Target, an SDR family NAD(P)-dependent oxidoreductase (possibly one domain of it): MTFPVLEGKVAIVTGAPMGMGESTAKLFAEAKAKVVIADFNEEKGCQVAEEIKAAGGEATFVKVDISNSEQVQEMVTFTVETYGKRVATQNMSTVT

Starting binder, a 112-residue nanobody: EVQLVESGGGLVQAGGSLRLSCVASGIDVDRYIMAWYRQPPGNERDWVATILGDFVRYADSVKGRFTVSRDNAKNTLYLQMNSLEPEDTATYYCWDRFNRIWGQGTLVTVSS

Folding the sequences together gives this model.
């Protein structure tokens, strides 16, 4: 049984087009968080957002270069200043 | 190629209203962090507002008077400006954060 433990929260997920990131985004949406999918891959990122919305959740996609720490930091700062808090940021995409 | 074209500027009396448009091509405005800036004559560009998804943040000087919205079908970002003051006189630009692209700007002149 899943409770809406994240209702009223915003979750920022990076790397969502990749396996674990996608699962994390969907889990947050099932817990009633509004999910912001921040990624470079526009096509797959939008697809994940649409799948969440089709399942009754709230999600939006935003194009961000996740390898650019300034863009990521600016996006996180904007979200926190606008909403007042965030639930989680998750960087599931790595190139090492 | 990404292009941003602002329009809707003009001369308006203090207390009046004006709606600016920013038509985008090469990107979908609902997928990018977009912003409005303004440049008063002889001054540097000042931040006005930023939209990220459904979140909008405003500069204190315009909060409560200006509203950002968009029409995704027209791929257009709007800035609704109410209760205009002479200090709002500036060239207004829209900005695409990801591509670092400015529009050409549209001039707003507020007379007293």
């Amino acid at each position: 049984m899943t409770f809406p433990v994240l209702e009223g929260k915003v979750a920022i997920v990076t790397g969502a087009p990749m396996g674990m990131g996608e699962s994390t985004a969907k889990l947050f949406a099932e817990a009633k968080a509004k999910v912001v999918i921040a990624d470079f891959n526009e096509e797959k990122g939008c697809q994940v957002a649409e799948e969440i919305k089709a399942a009754g959740g709230e999600a939006t996609f935003v194009k961000v270069d996740i390898s650019n720490s300034e863009q990521v930091q600016e996006m996180v700062t904007f979200t926190v200043e606008t909403y007042g808090k965030r639930v989680a940021t998750q960087n599931m995409s790595t190139v090492t | 190629e990404v292009q941003l074209v602002e329009s809707g500027g003009g001369l308006v009396q203090a207390g009046g209203s004006l709606r600016l448009s920013c038509v985008a091509s090469g990107i979908d405005v609902d997928r990018y962090i977009m912003a409005w800036y303004r440049q008063p004559p002889g001054n540097e560009r000042d931040w006005v507002a930023t939209i990220l998804g459904d979140f909008v943040r405003y500069a204190d000087s315009v909060k409560g008077r200006f509203t950002v919205s968009r029409d995704n079908a027209k791929n257009t970002l709007y800035l609704q400006m109410n209760s205009l003051e002479p200090e709002d006189t500036a060239t207004y630009y829209c900005w695409d954060r990801f591509n670092r692209i400015w529009g050409q700007g549209t001039l707003v002149t507020v007379s007293s």

The site spanned a strand carrying target Thr60 to Lys63, the adjoining loops, and helices bearing Glu42 and Glu70 to Tyr83. It combined a hydrophobic patch (Val62, Met75, Phe78) with several glutamates. Numbering runs sequentially along each chain, not by an antibody scheme. All structures, and every gain or loss in binding, were computed rather than measured.

## Variant 1: Y32E, R97I

Predicted affinity for the Y32E/R97I variant went down, and it had no reliable pose. In CDR1, Tyr32 had hydrogen-bonded to target Glu42 and rested against Lys63; in CDR3, Arg97 had formed a salt bridge with target Glu74. Glutamate might have repelled Glu42, and isoleucine could not pair with Glu74, but neither edit was isolated.

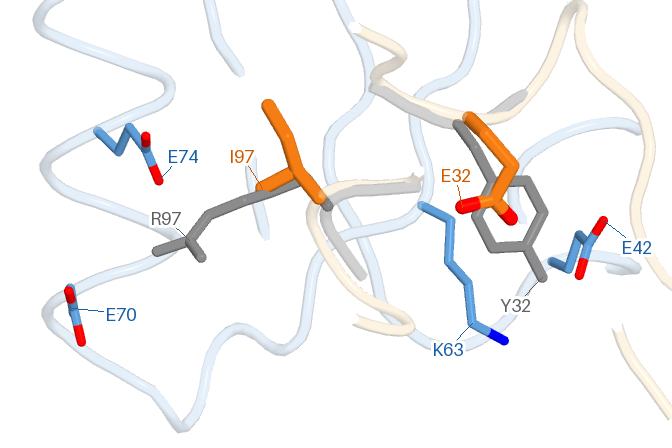
Y32E and R97I laid onto the earlier pose near target Glu42, Lys63 and Glu74, with old side chains gray, new ones orange and target residues blue. The close-ups each come from a single predicted structure, whose polar contacts are dashed; the text follows the consensus of the predictions, so the two can differ.

## Variant 2: D28Q, V56I, R57Y

These edits were predicted to leave the binder less able to bind, and no dependable pose emerged. D28Q removed a CDR1 negative charge near target Glu42, while V56I enlarged a CDR2 residue that only grazed Phe78 and Thr82. Binder Arg57 had lain against Phe78 and paired with Glu81, so losing its charge was one plausible cost.

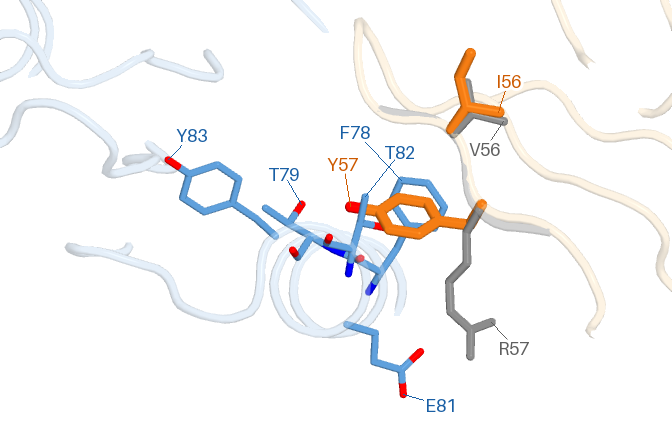
V56I and R57Y laid onto the earlier pose near target Phe78, Glu81 and Thr82.

## Variant 3: D54S, V56T

The computed effect of D54S with V56T was a decrease in binding, with the pose uncertain. Serine could not keep the salt bridge from CDR2 Asp54 to target Lys34, and threonine added polarity at the edge of target Phe78. Either might have mattered.

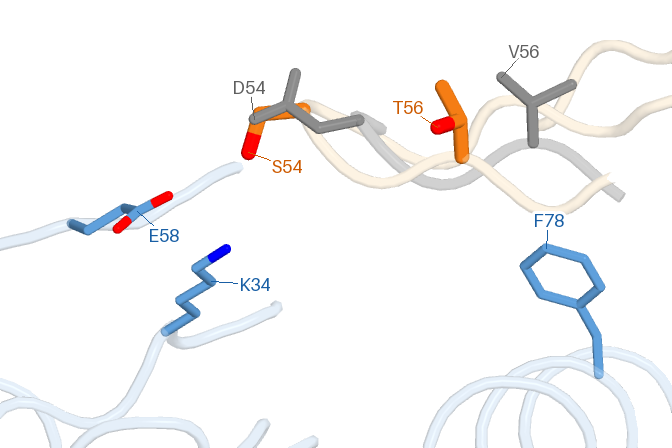
D54S and V56T with target Lys34, Glu58 and Phe78.

## Variant 4: T50S, G53L

Predicted affinity fell with T50S and G53L, and the binder could not be placed with confidence. CDR2 Thr50 had touched target Phe78, and Gly53 had skimmed Thr60 and Val62. Serine offered less packing surface, while leucine may have crowded the target strand.

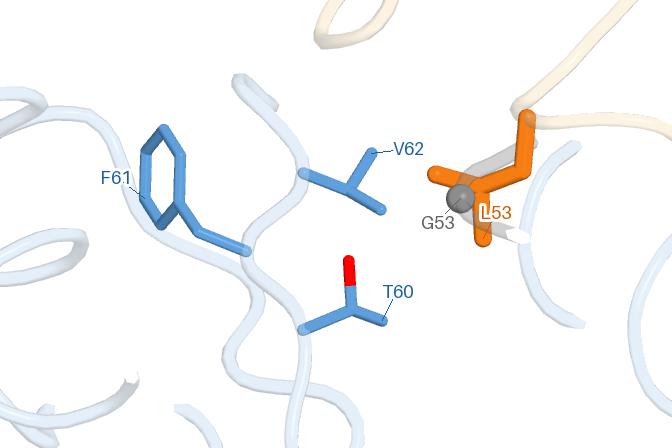
G53L beside target Thr60, Phe61 and Val62.

## Variant 5: L52R, G53A, R97Y

This variant was expected to bind better and became the working design. In CDR2, Leu52 had contacted target Val62, Met75 and Phe78; arginine gave up Val62, kept the others and added a salt bridge to Glu74. Ala53 reached target Val36. Tyr97 replaced its predecessor's Glu74 salt bridge with a hydrogen bond, lay against Glu70 and Glu74, and made a backbone hydrogen bond to Gln71.

Binder Thr50 and Arg57 also shifted from Phe78 to Glu74, and the Asp54 bridge to target Lys34 disappeared. Arginine's long stem and charged tip seemed suited to this greasy patch with an acidic edge, though the gain belonged to the edits jointly.

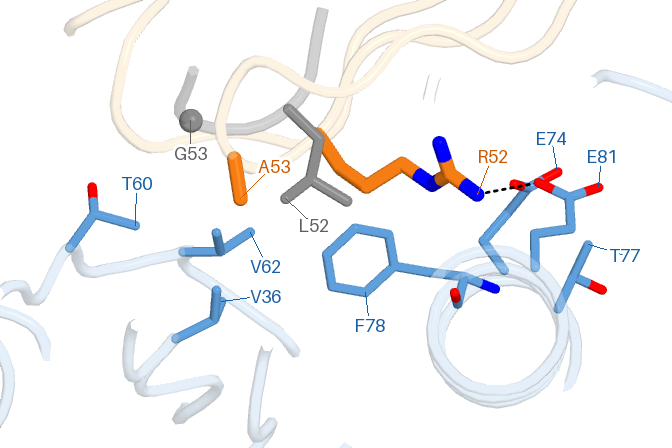
L52R and G53A near target Val36, Val62, Glu74 and Phe78.

## Variant 6: I33V, F55M, Y58F

Modelled binding dropped sharply with I33V, F55M and Y58F, leaving no trustworthy pose. CDR1 Ile33 had met target Val62, Gln71 and Met75, and CDR2 Phe55 had met Val10 and Phe78; binder Tyr58 had no consistent contact. Valine may have underfilled the hydrophobic patch, but the edits could not be separated.

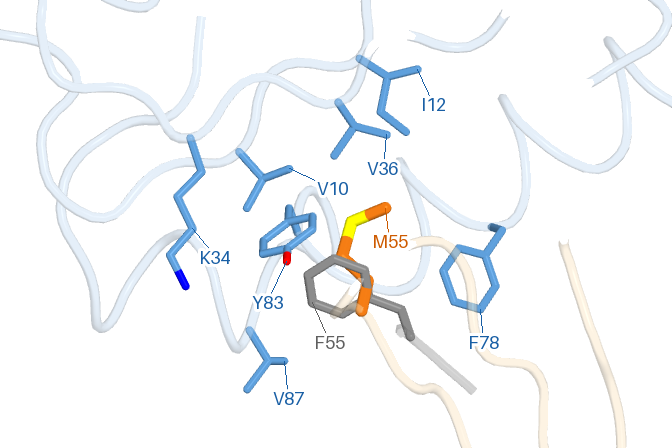
F55M among target Val10, Val36, Phe78 and Tyr83.

## Variant 7: D30R, F55A, F98R

Predicted affinity for this variant went far down, and its pose was unresolved. CDR1 Asp30 had only brushed target Phe61, and F55A removed the ring touching Val10 and Phe78. CDR3 Phe98 had nestled against target Phe40, Lys63, Val64 and Asp65, where a flexible, charged arginine might have been a poor substitute.

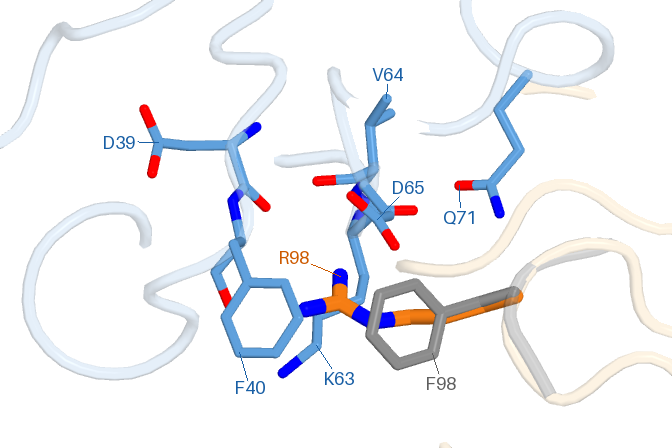
F98R laid onto the earlier pose near target Phe40, Lys63, Val64 and Asp65.

## Variant 8: Y32W, T50I, R57Q

These edits were predicted to make the binder much less able to bind, with no credible pose. Tryptophan added bulk where binder Tyr32 met target Lys63. Isoleucine removed the hydroxyl of Thr50, beside target Glu74, and glutamine could not sustain Arg57's salt bridge to the same glutamate. Poorer matching of that acidic residue was one possible cause.

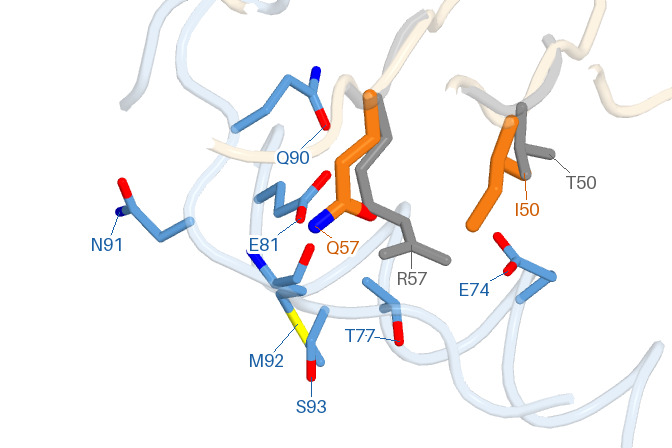
T50I and R57Q laid onto the earlier pose near target Glu74, Thr77 and Glu81.

## Variant 9: R31E, T50I, Y58R

The computed change was a large decrease in binding, again without a reliable pose. CDR1 Arg31 had paired with target Glu42, lain along Cys46 and Phe61, and hydrogen-bonded backbone to backbone with Lys63. Reversing its charge probably introduced repulsion, although T50I beside target Glu74, or Y58R at a position lacking steady contact, could have contributed.

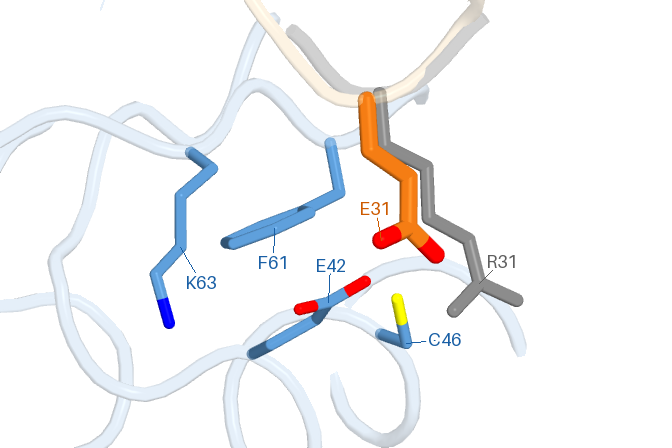
R31E laid onto the earlier pose near target Glu42, Cys46, Phe61 and Lys63.

## Variant 10: F55A

Predicted affinity rose with F55A alone, and the edit joined the working design. Alanine lost target Val10 but kept Phe78, and the pose shifted. Binder Thr50 returned from Glu74 to Phe78, while Arg52 gained contact with Val62 and a hydrogen bond to the Met75 backbone. Ala53 left target Val36, and Arg57 lost its Glu74 bridge.

Removing the ring apparently let CDR2 settle differently on the patch. The result also pointed to D30R or F98R, or their combination with F55A, as the trouble in variant 7.

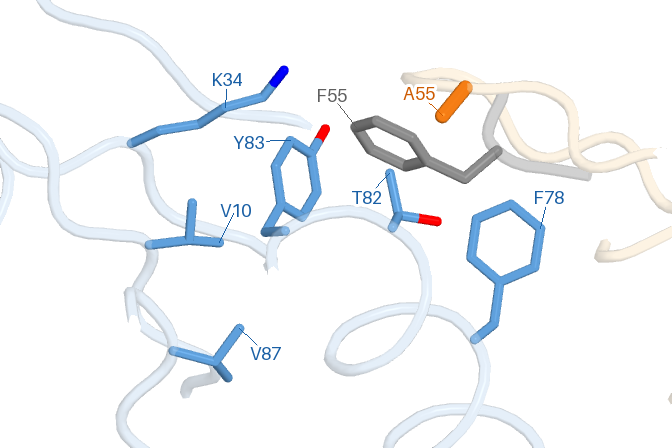
F55A near target Val10, Phe78, Thr82 and Tyr83.

## Variant 11: D30Y, R100K

The D30Y/R100K variant was expected to bind less well. Tyr30, like the aspartate before it, hardly reached target Phe61. In CDR3, Arg100 had bridged target Glu70 and Glu74, whereas lysine held only Glu70. Arginine's broader tip may have spanned the pair better, but D30Y confounded that reading.

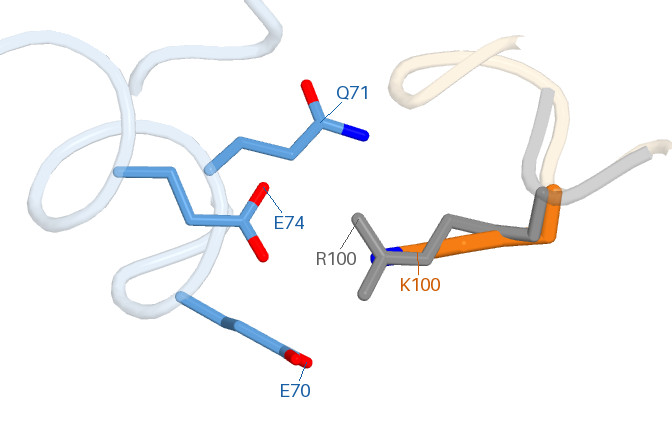
R100K beside target Glu70, Gln71 and Glu74.

## Variant 12: R52L

Restoring leucine with R52L produced a large decrease in computed binding. Arg52 had lain against target Val62 and Phe78 and hydrogen-bonded to Thr79 and the Met75 backbone; leucine retained only Phe78. Binder Asp54 traded its Thr60 contact and Tyr83 hydrogen bond for a Lys34 salt bridge, and Phe98 lost contact with target Gln71. Arginine's reach and hydrogen bonds thus appeared to hold this pose together.

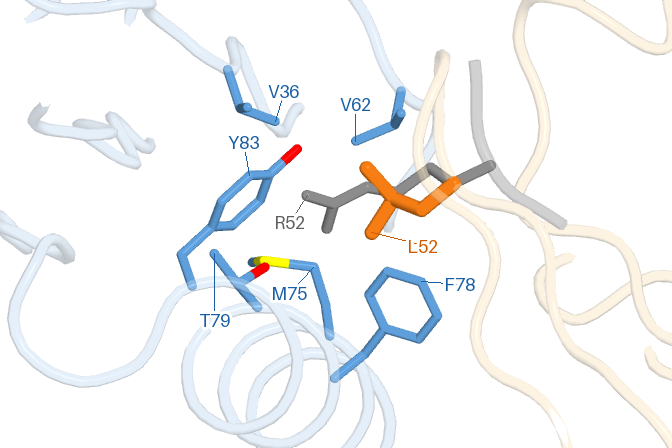
R52L among target Val62, Met75, Phe78 and Thr79.

## Variant 13: A53G, V56N, Y97F

Predicted affinity went far down with A53G, V56N and Y97F, and no convincing pose remained. Glycine removed the methyl touching target Thr60, asparagine put a polar group at the margin of Phe78, and phenylalanine dropped the hydroxyl from the ring against Glu74. These modest contacts did not reveal which edit caused so large a loss.

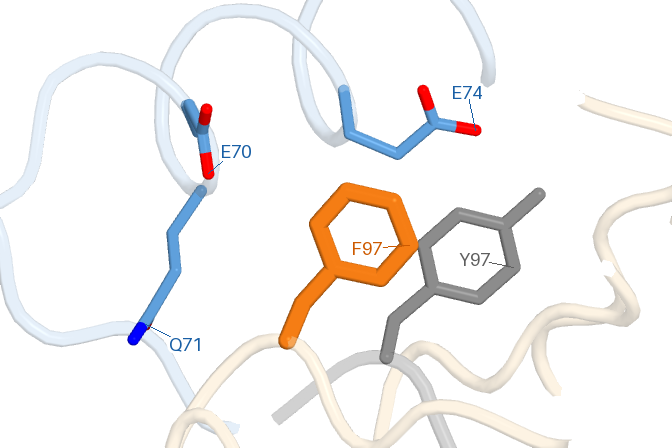
Y97F near target Glu70, Gln71 and Glu74.

## Variant 14: D30Y

D30Y alone was predicted to leave the binder far less able to bind. Both side chains merely grazed target Phe61, so the contacts offered no explanation. Because this loss exceeded that of variant 11, the earlier result could not be pinned on R100K.

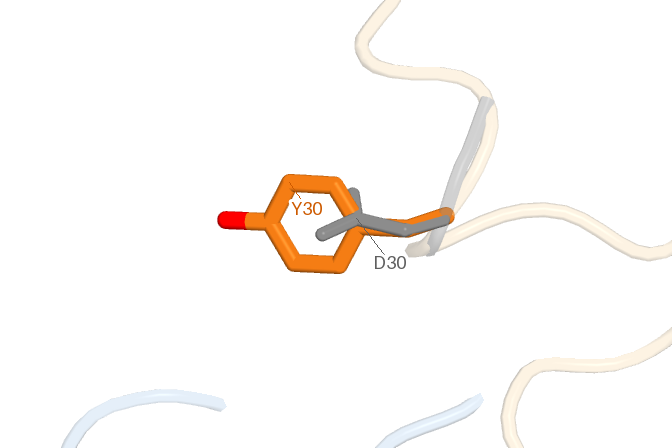
D30Y, with no target residue close enough to be drawn.

## Variant 15: R52K

The computed effect of R52K was a steep decrease in binding, with no dependable pose. Lysine kept the charge but presumably could not reproduce arginine's hydrogen bonds to target Met75 and Thr79 while lying against Val62 and Phe78. Together with R52L, this suggested that the position needed the flat guanidinium group itself.

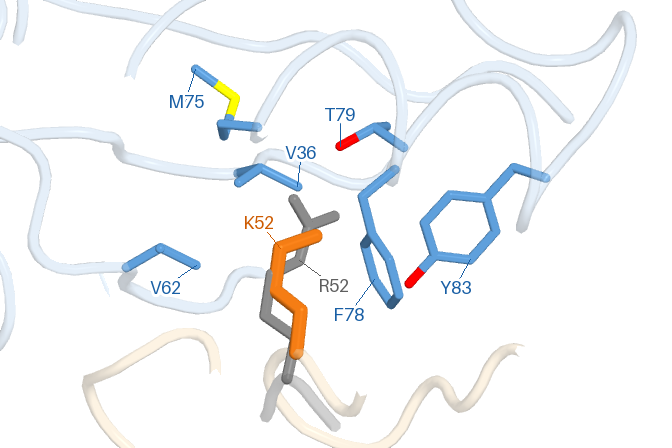
R52K among target Val62, Met75, Phe78 and Thr79.

## Variant 16: D28T, I33M

Predicted affinity for the D28T/I33M variant went up, and both edits were kept. Asp28 had sat near the like-charged target Glu42, which neutral threonine only brushed. Ile33 had contacted target Val62 and Met75; methionine exchanged Val62 for Glu74 and Phe78 while keeping Met75. Reduced repulsion and longer hydrophobic reach were both plausible benefits, and neither was tested alone.

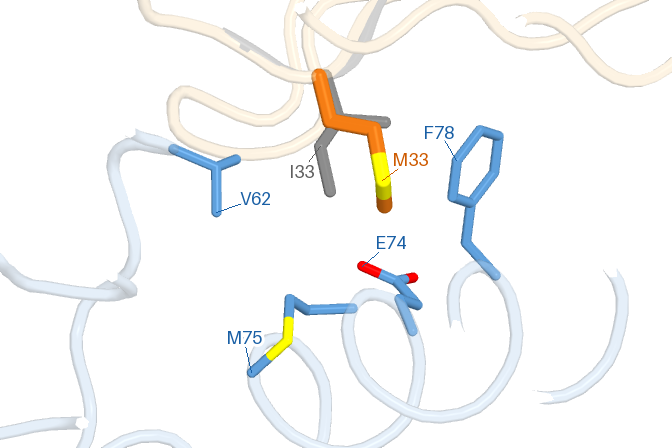
I33M near target Val62, Glu74, Met75 and Phe78.

## The best design

Variant 16 was the best overall, carrying D28T, I33M, L52R, G53A, F55A and R97Y. It had a confidently modelled interface and was predicted to bind far better than the starting nanobody.

Its sequence: EVQLVESGGGLVQAGGSLRLSCVASGITVDRYMMAWYRQPPGNERDWVATIRADAVRYADSVKGRFTVSRDNAKNTLYLQMNSLEPEDTATYYCWDYFNRIWGQGTLVTVSS

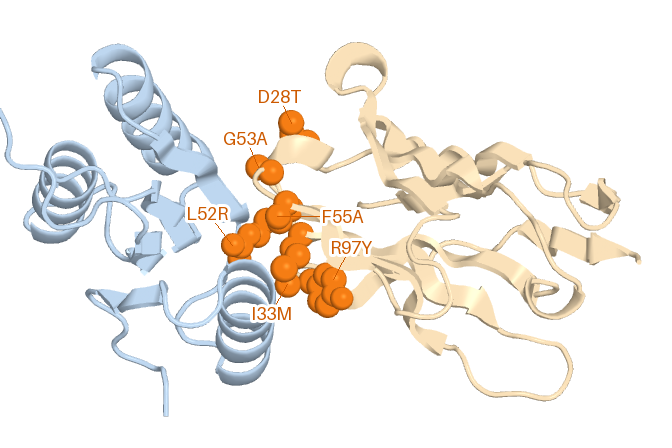
The whole final complex, with the target pale blue, the binder pale orange and side chains that differ from the start as orange spheres.

## What the target wanted

The predictions favored covering target Val62, Met75 and Phe78 with long, flexible side chains. The clearest preferences were arginine at binder position 52, which combined packing with hydrogen bonds, and small alanine over phenylalanine at 55. Met33 and Ala53 also fitted, though each arrived with other edits.

Around that core, the favored design met the target's glutamates with arginines: binder Arg31 at Glu42, Arg57 at Glu81, and Arg100 at Glu70 and Glu74. Aromatics completed the interface, with binder Tyr32 at Glu42 and Lys63, Tyr97 at Glu74, and Phe98 against Phe40 and Lys63 to Asp65. These roles rested on modelled contacts and combined edits.

The predictions argued most directly against leucine or lysine at 52 and tyrosine at 30. More tentatively, they discouraged acidic side chains facing target Glu42, a bulky residue at 53, and removing Arg57's charge or Phe98's ring.